Client: The target is a BrnT family toxin from Jiella: MTFDWDEGKRRWLIDDRKIDFEDMKALFDGRPRLSYSYPRDGEDRTVSLGEINGRLFAVVWMWRGTTLWMITARRAWKREERHYLDMVERH

The starting nanobody, numbered sequentially along its chain, is: DVQLVESGGGLVQPGGSLRLSCAASGRTFSDLNVGWFRQAPGKEREFVVAISSEGLTLDAVSLEGRFTISRDNAKNTVYLQINSLRPEDTAVYYCASIRRSNIYGLLRRNSDAYWGQGTLVTVSS

Predicted structure:
């Protein structure tokens, strides 16, 4: 799987949210991932929720050809966390 | 109780697509979380993808986005779209109703889930 993003956006996220797209690749390593999609600007965007180092993150992404293009990343919202915990049981 | 019936399996060539259906009856469909599972010959049943009653999906990256789940509450049906089919996708596919916060418990066989009978997908080499 190939990942890409806007490098300016990556720098902004590191500076403002302490989130690096490079670290968000872990959401796509086979761990449980809860997703929903919405249309934006004529394309579907997907929000994927997953746990990294004990914290729940959300990555907004879309396909660009065979590349997973990361648009932004954030901590999960409380409603998203509730939905994640409802579907994903850790053992 | 709820009853689930899978359909849409068949023989396909590599690179092809199939849409599987899981029709539910018995209890209110709009309350159900539904998962798709598969069992290849000689292997244990494995989780494929699930959809919550609210429409959120749960999947594993190992499926590379080839599997898309959706639901139609008016028809009491969950669909599984399988694209870019590969020989390793050959399996019996099961849908199951799942309790919230217990998706992986279904793999331990003694859960409170309601299972369908399965539909066979065969991908020729």

Consultant: All structures and outcomes here come from computed predictions rather than measurements.

Client: What is your verdict on L56E in the binder's CDR2: a help, a hindrance, or neither for binding?

Consultant: A predicted hindrance, so the starting design remains our reference. L56 rests against target L34, Y36 and H83, whereas the glutamate design cannot be placed reliably. A charge probably suits this largely nonpolar patch poorly.

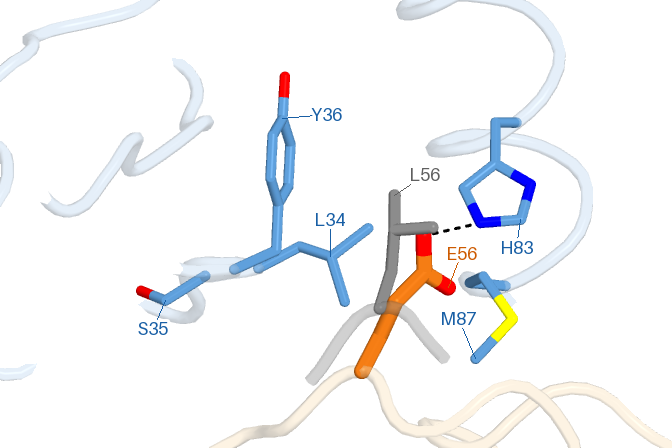
L56E is shown with the old side chain gray, the new one orange, and target L34, S35, Y36, H83 and M87 blue. Throughout, dashed lines are the polar contacts of just the one model drawn; only those that persist from model to model count as bonds in the text.

Client: Claim: the A50D design, altered in CDR2, and the reference bind about equally. True or false?

Consultant: False; it is predicted to bind worse. A50 just grazes target M87, and with aspartate no dependable binding arrangement emerges. Burying a charge beside methionine may be the cost.

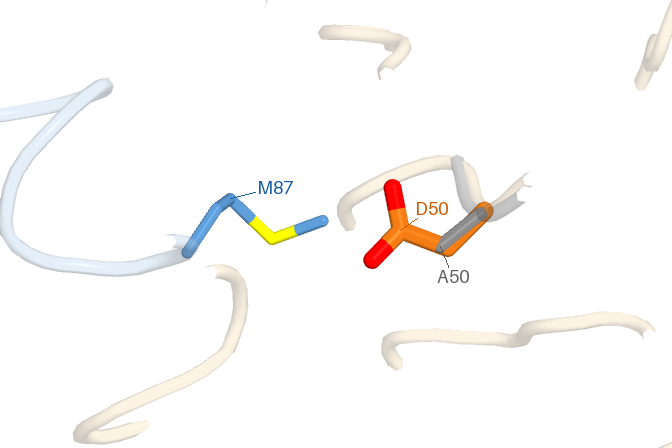
A50D appears near target M87, with the variant laid onto the earlier design's pose.

Client: What would you expect E54T, also in CDR2, to do to binding strength?

Consultant: I would expect it to weaken binding. E54 has only marginal contact with target H83, and the threonine design's placement is uncertain, so the contacts do not explain the loss.

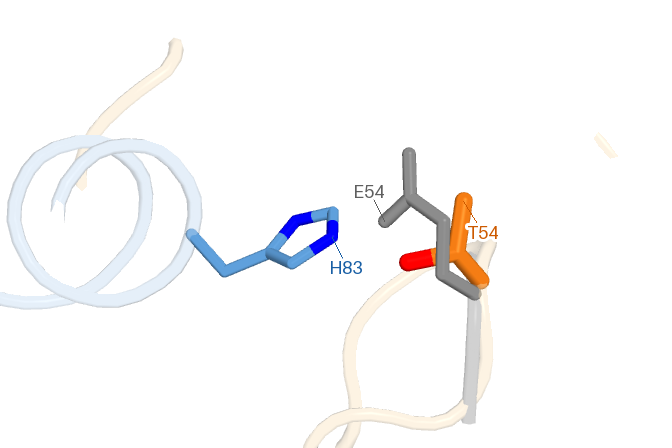
E54T appears near target H83, with the variant laid onto the earlier design's pose.

Client: Is I103T in CDR3 a help, a hindrance, or neither?

Consultant: A predicted help, and this design becomes the reference. Isoleucine hardly reaches target M87, while threonine lies against it and hydrogen-bonds to its backbone. Binder R108 also gains a salt bridge with target E89, though binder S101 loses its hydrogen bond to the target's D86 backbone. A small polar side chain seems to suit this accessible backbone.

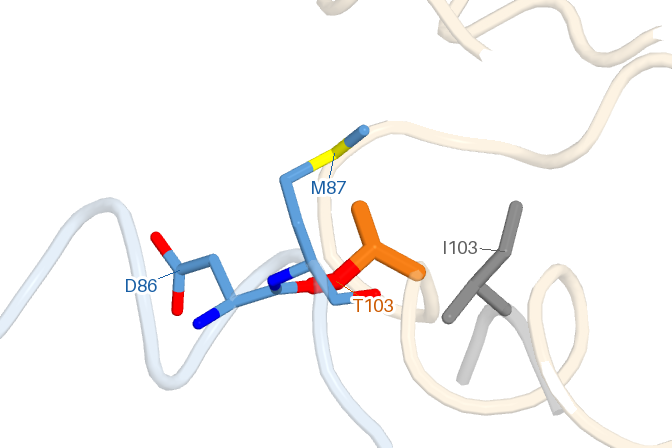
I103T is shown with target D86 and M87, the old binder laid onto the new pose.

Client: True or false: with T57S in CDR2, binding about equals the reference's.

Consultant: False; predicted binding is worse. Both residues make the same backbone-to-backbone hydrogen bond with target S35, so the contacts give no explanation. Threonine's branching may favor the extended shape needed alongside a target strand.

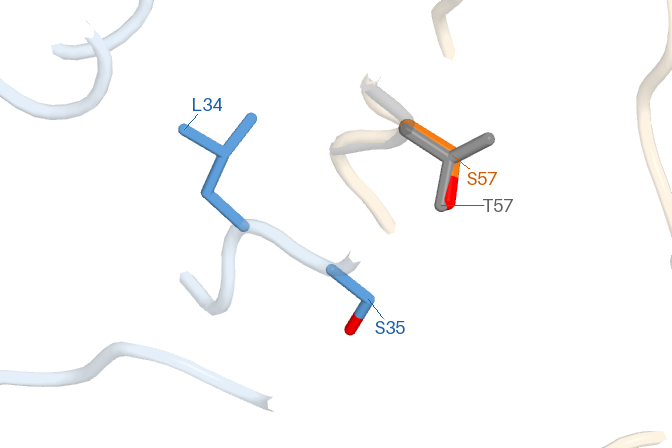
T57S is shown beside target L34 and S35.

Client: What should S52F in CDR2 do to binding, if anything?

Consultant: Weaken it greatly, by prediction. S52 sits against target M87, and the phenylalanine design finds no convincing fit. There is probably too little room for a ring.

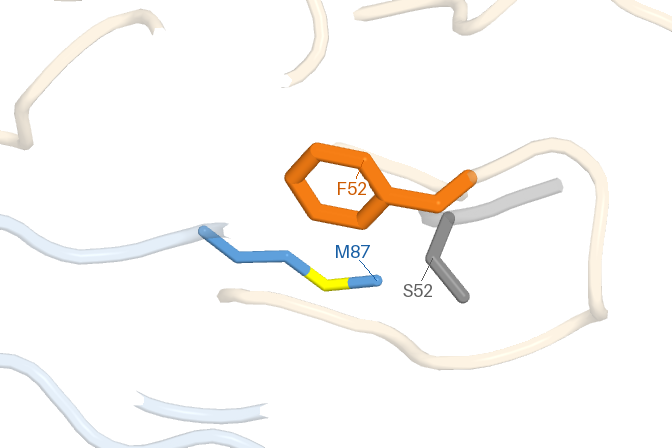
S52F is shown beside target M87.

Client: Your verdict on L56M in CDR2: help, hindrance, or neither?

Consultant: A predicted help, so it joins I103T in the reference. Methionine covers target L34, Y36 and H83 just as leucine does. Elsewhere, binder E64 gains contact with target M1, and binder R108 loses its salt bridge to target E89. The flexible chain may fit the patch better while staying nonpolar, unlike glutamate.

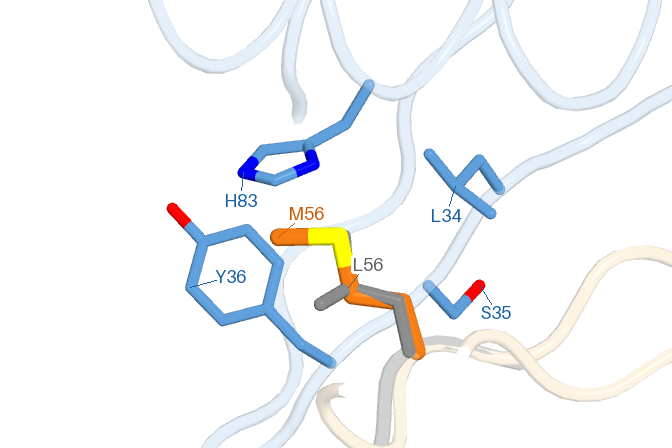
L56M is shown with target L34, S35, Y36 and H83.

Client: Claim: the R100Q design, altered in CDR3, binds about as well as the reference. True or false?

Consultant: True, about equally in the predictions, and the reference keeps arginine. R100 leans on target D86 and R90, while glutamine holds no lasting contact, and binder E64 leaves target M1. Those contacts apparently add little in this design.

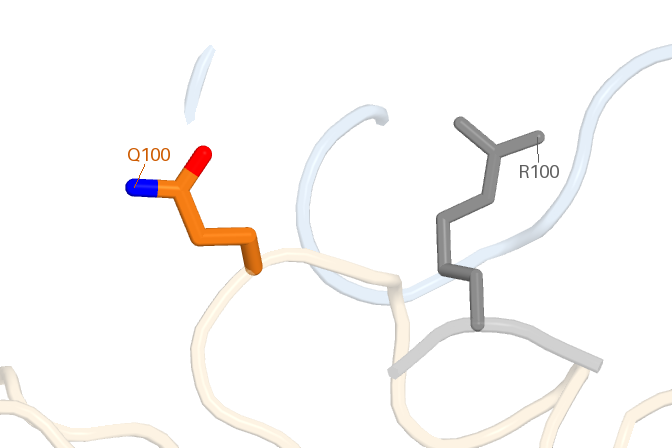
R100Q is shown with the old binder laid onto the new pose and no target residue close enough to draw.

Client: How would you expect L58M in CDR2 to affect binding?

Consultant: I would expect much weaker binding. L58 nestles among target P32, R33, L34, M87 and V88. Methionine loses P32, binder D59 loses its backbone hydrogen bond with target R33, and binder E64 parts from target M1. Leucine's branched shape may be what seats the neighboring backbone.

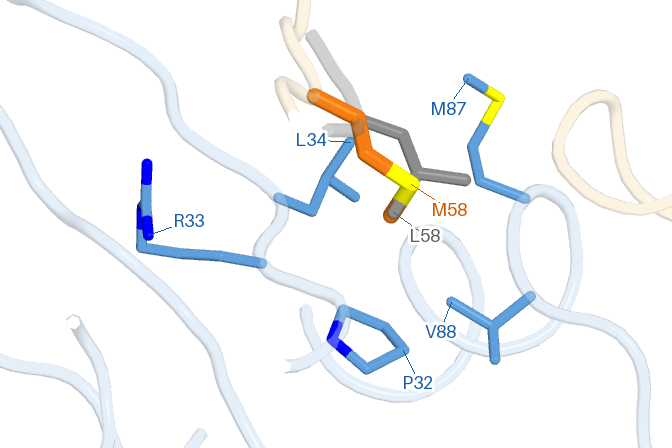
L58M is shown among target P32, R33, L34, M87 and V88.

Client: Would S101Y in CDR3 help, hinder, or do neither?

Consultant: It is predicted to help, and the reference takes it on. Serine only brushes target V88 and E89. Tyrosine lies against target M87 and forms backbone-to-backbone hydrogen bonds with M87 and E89, although binder E64 loses target M1. The gain plausibly combines backbone pairing with a broader side-chain surface.

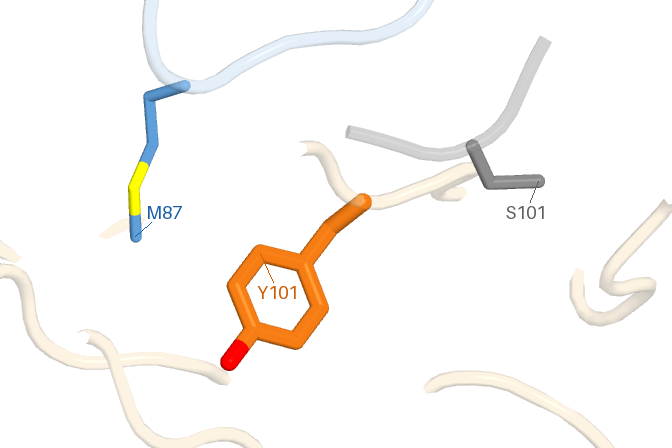
S101Y is shown with target M87, the old binder laid onto the new pose.

Client: True or false: R108L in CDR3 leaves binding about level with the reference.

Consultant: False; computed binding is worse. R108 lightly touches target E89, leucine has no stable contact, and binder R100 loses a hydrogen bond it now makes to the target's L85 backbone. A positive charge near the glutamate may help even without a salt bridge.

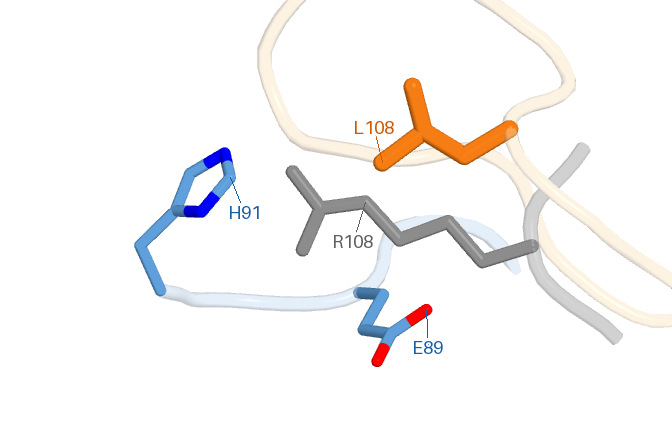
R108L is shown with target E89 and H91.

Client: What do you expect Y101P to do to binding strength?

Consultant: Weaken it sharply, according to the predictions. Tyrosine's backbone bonds with target M87 and E89 vanish, leaving proline against target D86, and binder R100 loses its bond to target L85. Proline lacks an amide hydrogen and restricts the backbone, which probably prevents the pairing.

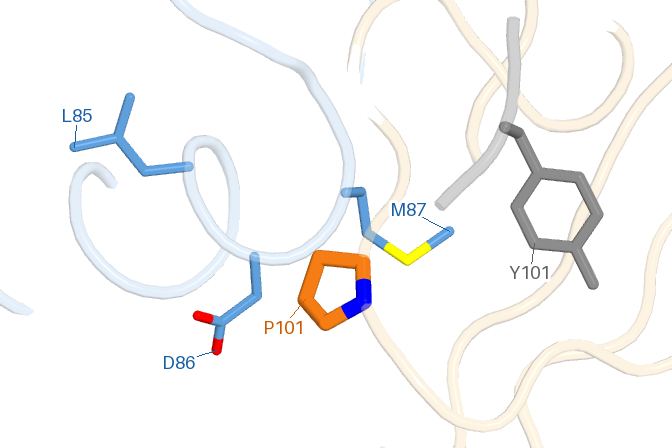
Y101P is shown with target L85, D86 and M87, the old binder laid onto the new pose.

Client: And Y104R in CDR3: a help, a hindrance, or neither?

Consultant: A predicted help, carried into the reference. Tyrosine contacts target P32 and H91, whereas arginine merely skims H91, so the contacts do not account for the gain. Longer-range attraction to the target's acidic residues is one possibility.

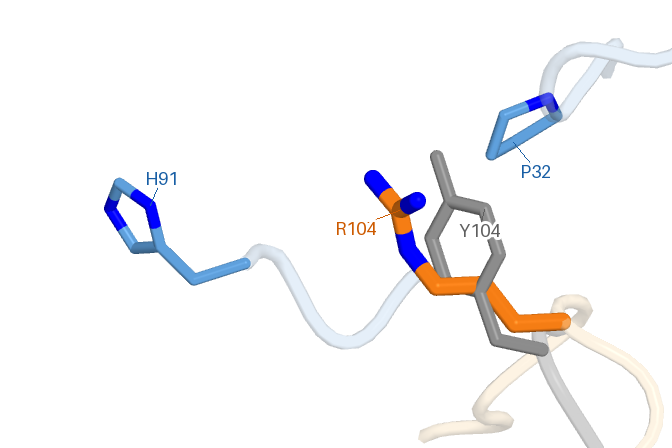
Y104R is shown with target P32 and H91.

Client: Claim: the reference and the N102G design, altered in CDR3, bind about equally. True or false?

Consultant: False; the variant is modelled to bind worse. Asparagine rests on target E89, which glycine scarcely reaches. Removing the side chain may both cost contact and loosen the loop.

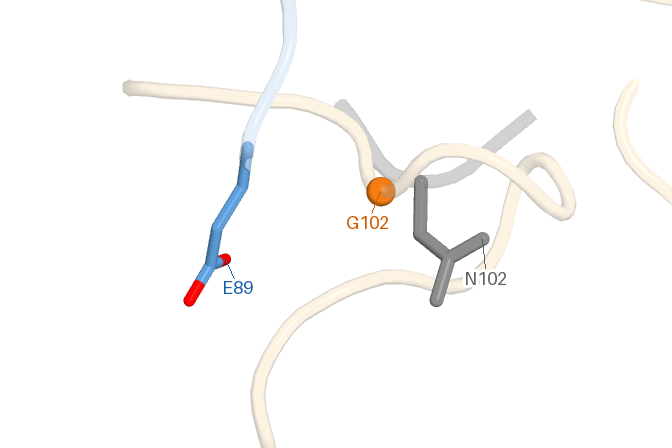
N102G is shown beside target E89.

Client: What would restoring isoleucine with T103I do to binding?

Consultant: Weaken it greatly, the predictions say. In the current reference T103 sits against target P32, while isoleucine only grazes target M87. Binder E54 also loses target H83, and binder R100 its bond to target L85. Threonine is favored in both backgrounds despite different contacts, so its size or effect on loop shape may matter more than any single bond.

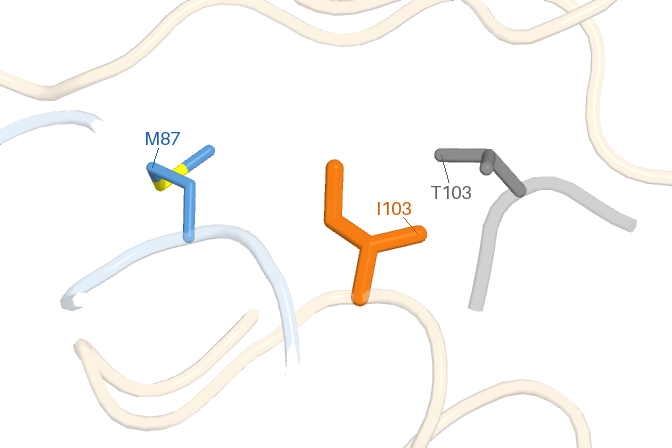
T103I is shown with target M87, the old binder laid onto the new pose.

Client: What is your verdict on Y101V: help, hindrance, or neither?

Consultant: A predicted hindrance, so tyrosine stays. Valine keeps the backbone bonds with target M87 and E89 but gives up tyrosine's packing against M87, and binder T103 loses target P32. The loss is milder than with proline, suggesting that both backbone and ring contribute.

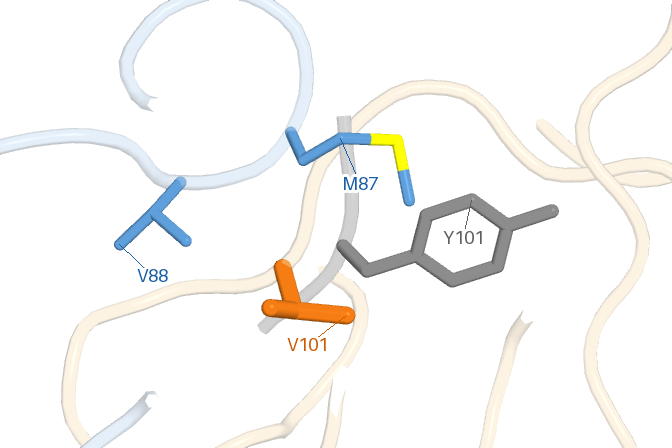
Y101V is shown with target M87 and V88.

Client: Which design is best overall?

Consultant: The one carrying L56M, S101Y, I103T and Y104R. It is predicted to bind far better than the start, with moderate confidence in the modelled interface. Its sequence is: DVQLVESGGGLVQPGGSLRLSCAASGRTFSDLNVGWFRQAPGKEREFVVAISSEGMTLDAVSLEGRFTISRDNAKNTVYLQINSLRPEDTAVYYCASIRRYNTRGLLRRNSDAYWGQGTLVTVSS

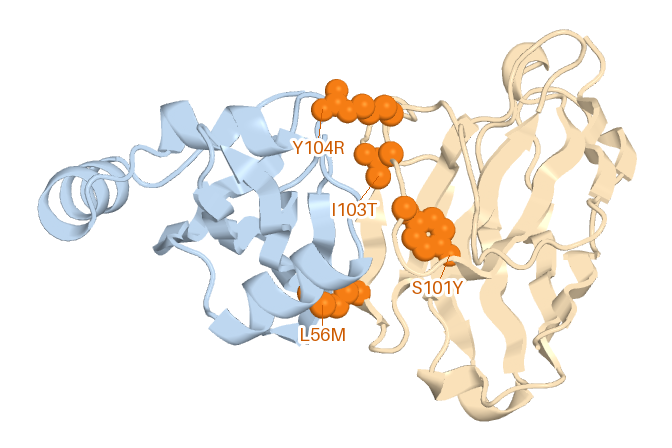
The whole final complex is shown with the target pale blue, the binder pale orange, and side chains that differ from the start as orange spheres.

Client: What does this target want from a binder?

Consultant: The predictions favor backbone pairing in two places, each supported by fitted side chains. In CDR2, binder T57 and D59 pair with target S35 and R33, and D59 adds a salt bridge to R33. Threonine is preferred to serine at 57. Around that pairing, the favored binder residues are methionine at 56 against target L34, Y36 and H83, leucine at 58 against target L34, M87 and V88, and a small serine at 52 beside target M87.

In CDR3, they favor tyrosine at 101, pairing with the backbone of target M87 and E89 while covering M87. It is supported by asparagine at 102, threonine at 103, and arginine at 104 and 108. Binder R100 contacts target L85 through E89 in the final design, though glutamine does about as well in an earlier one.

The largest predicted penalties come from bulk at binder position 52, methionine at 58, proline at 101 and isoleucine at 103. The predictions also argue against negative charge at 50 or 56, threonine in place of E54, valine at 101, glycine at 102 and leucine at 108.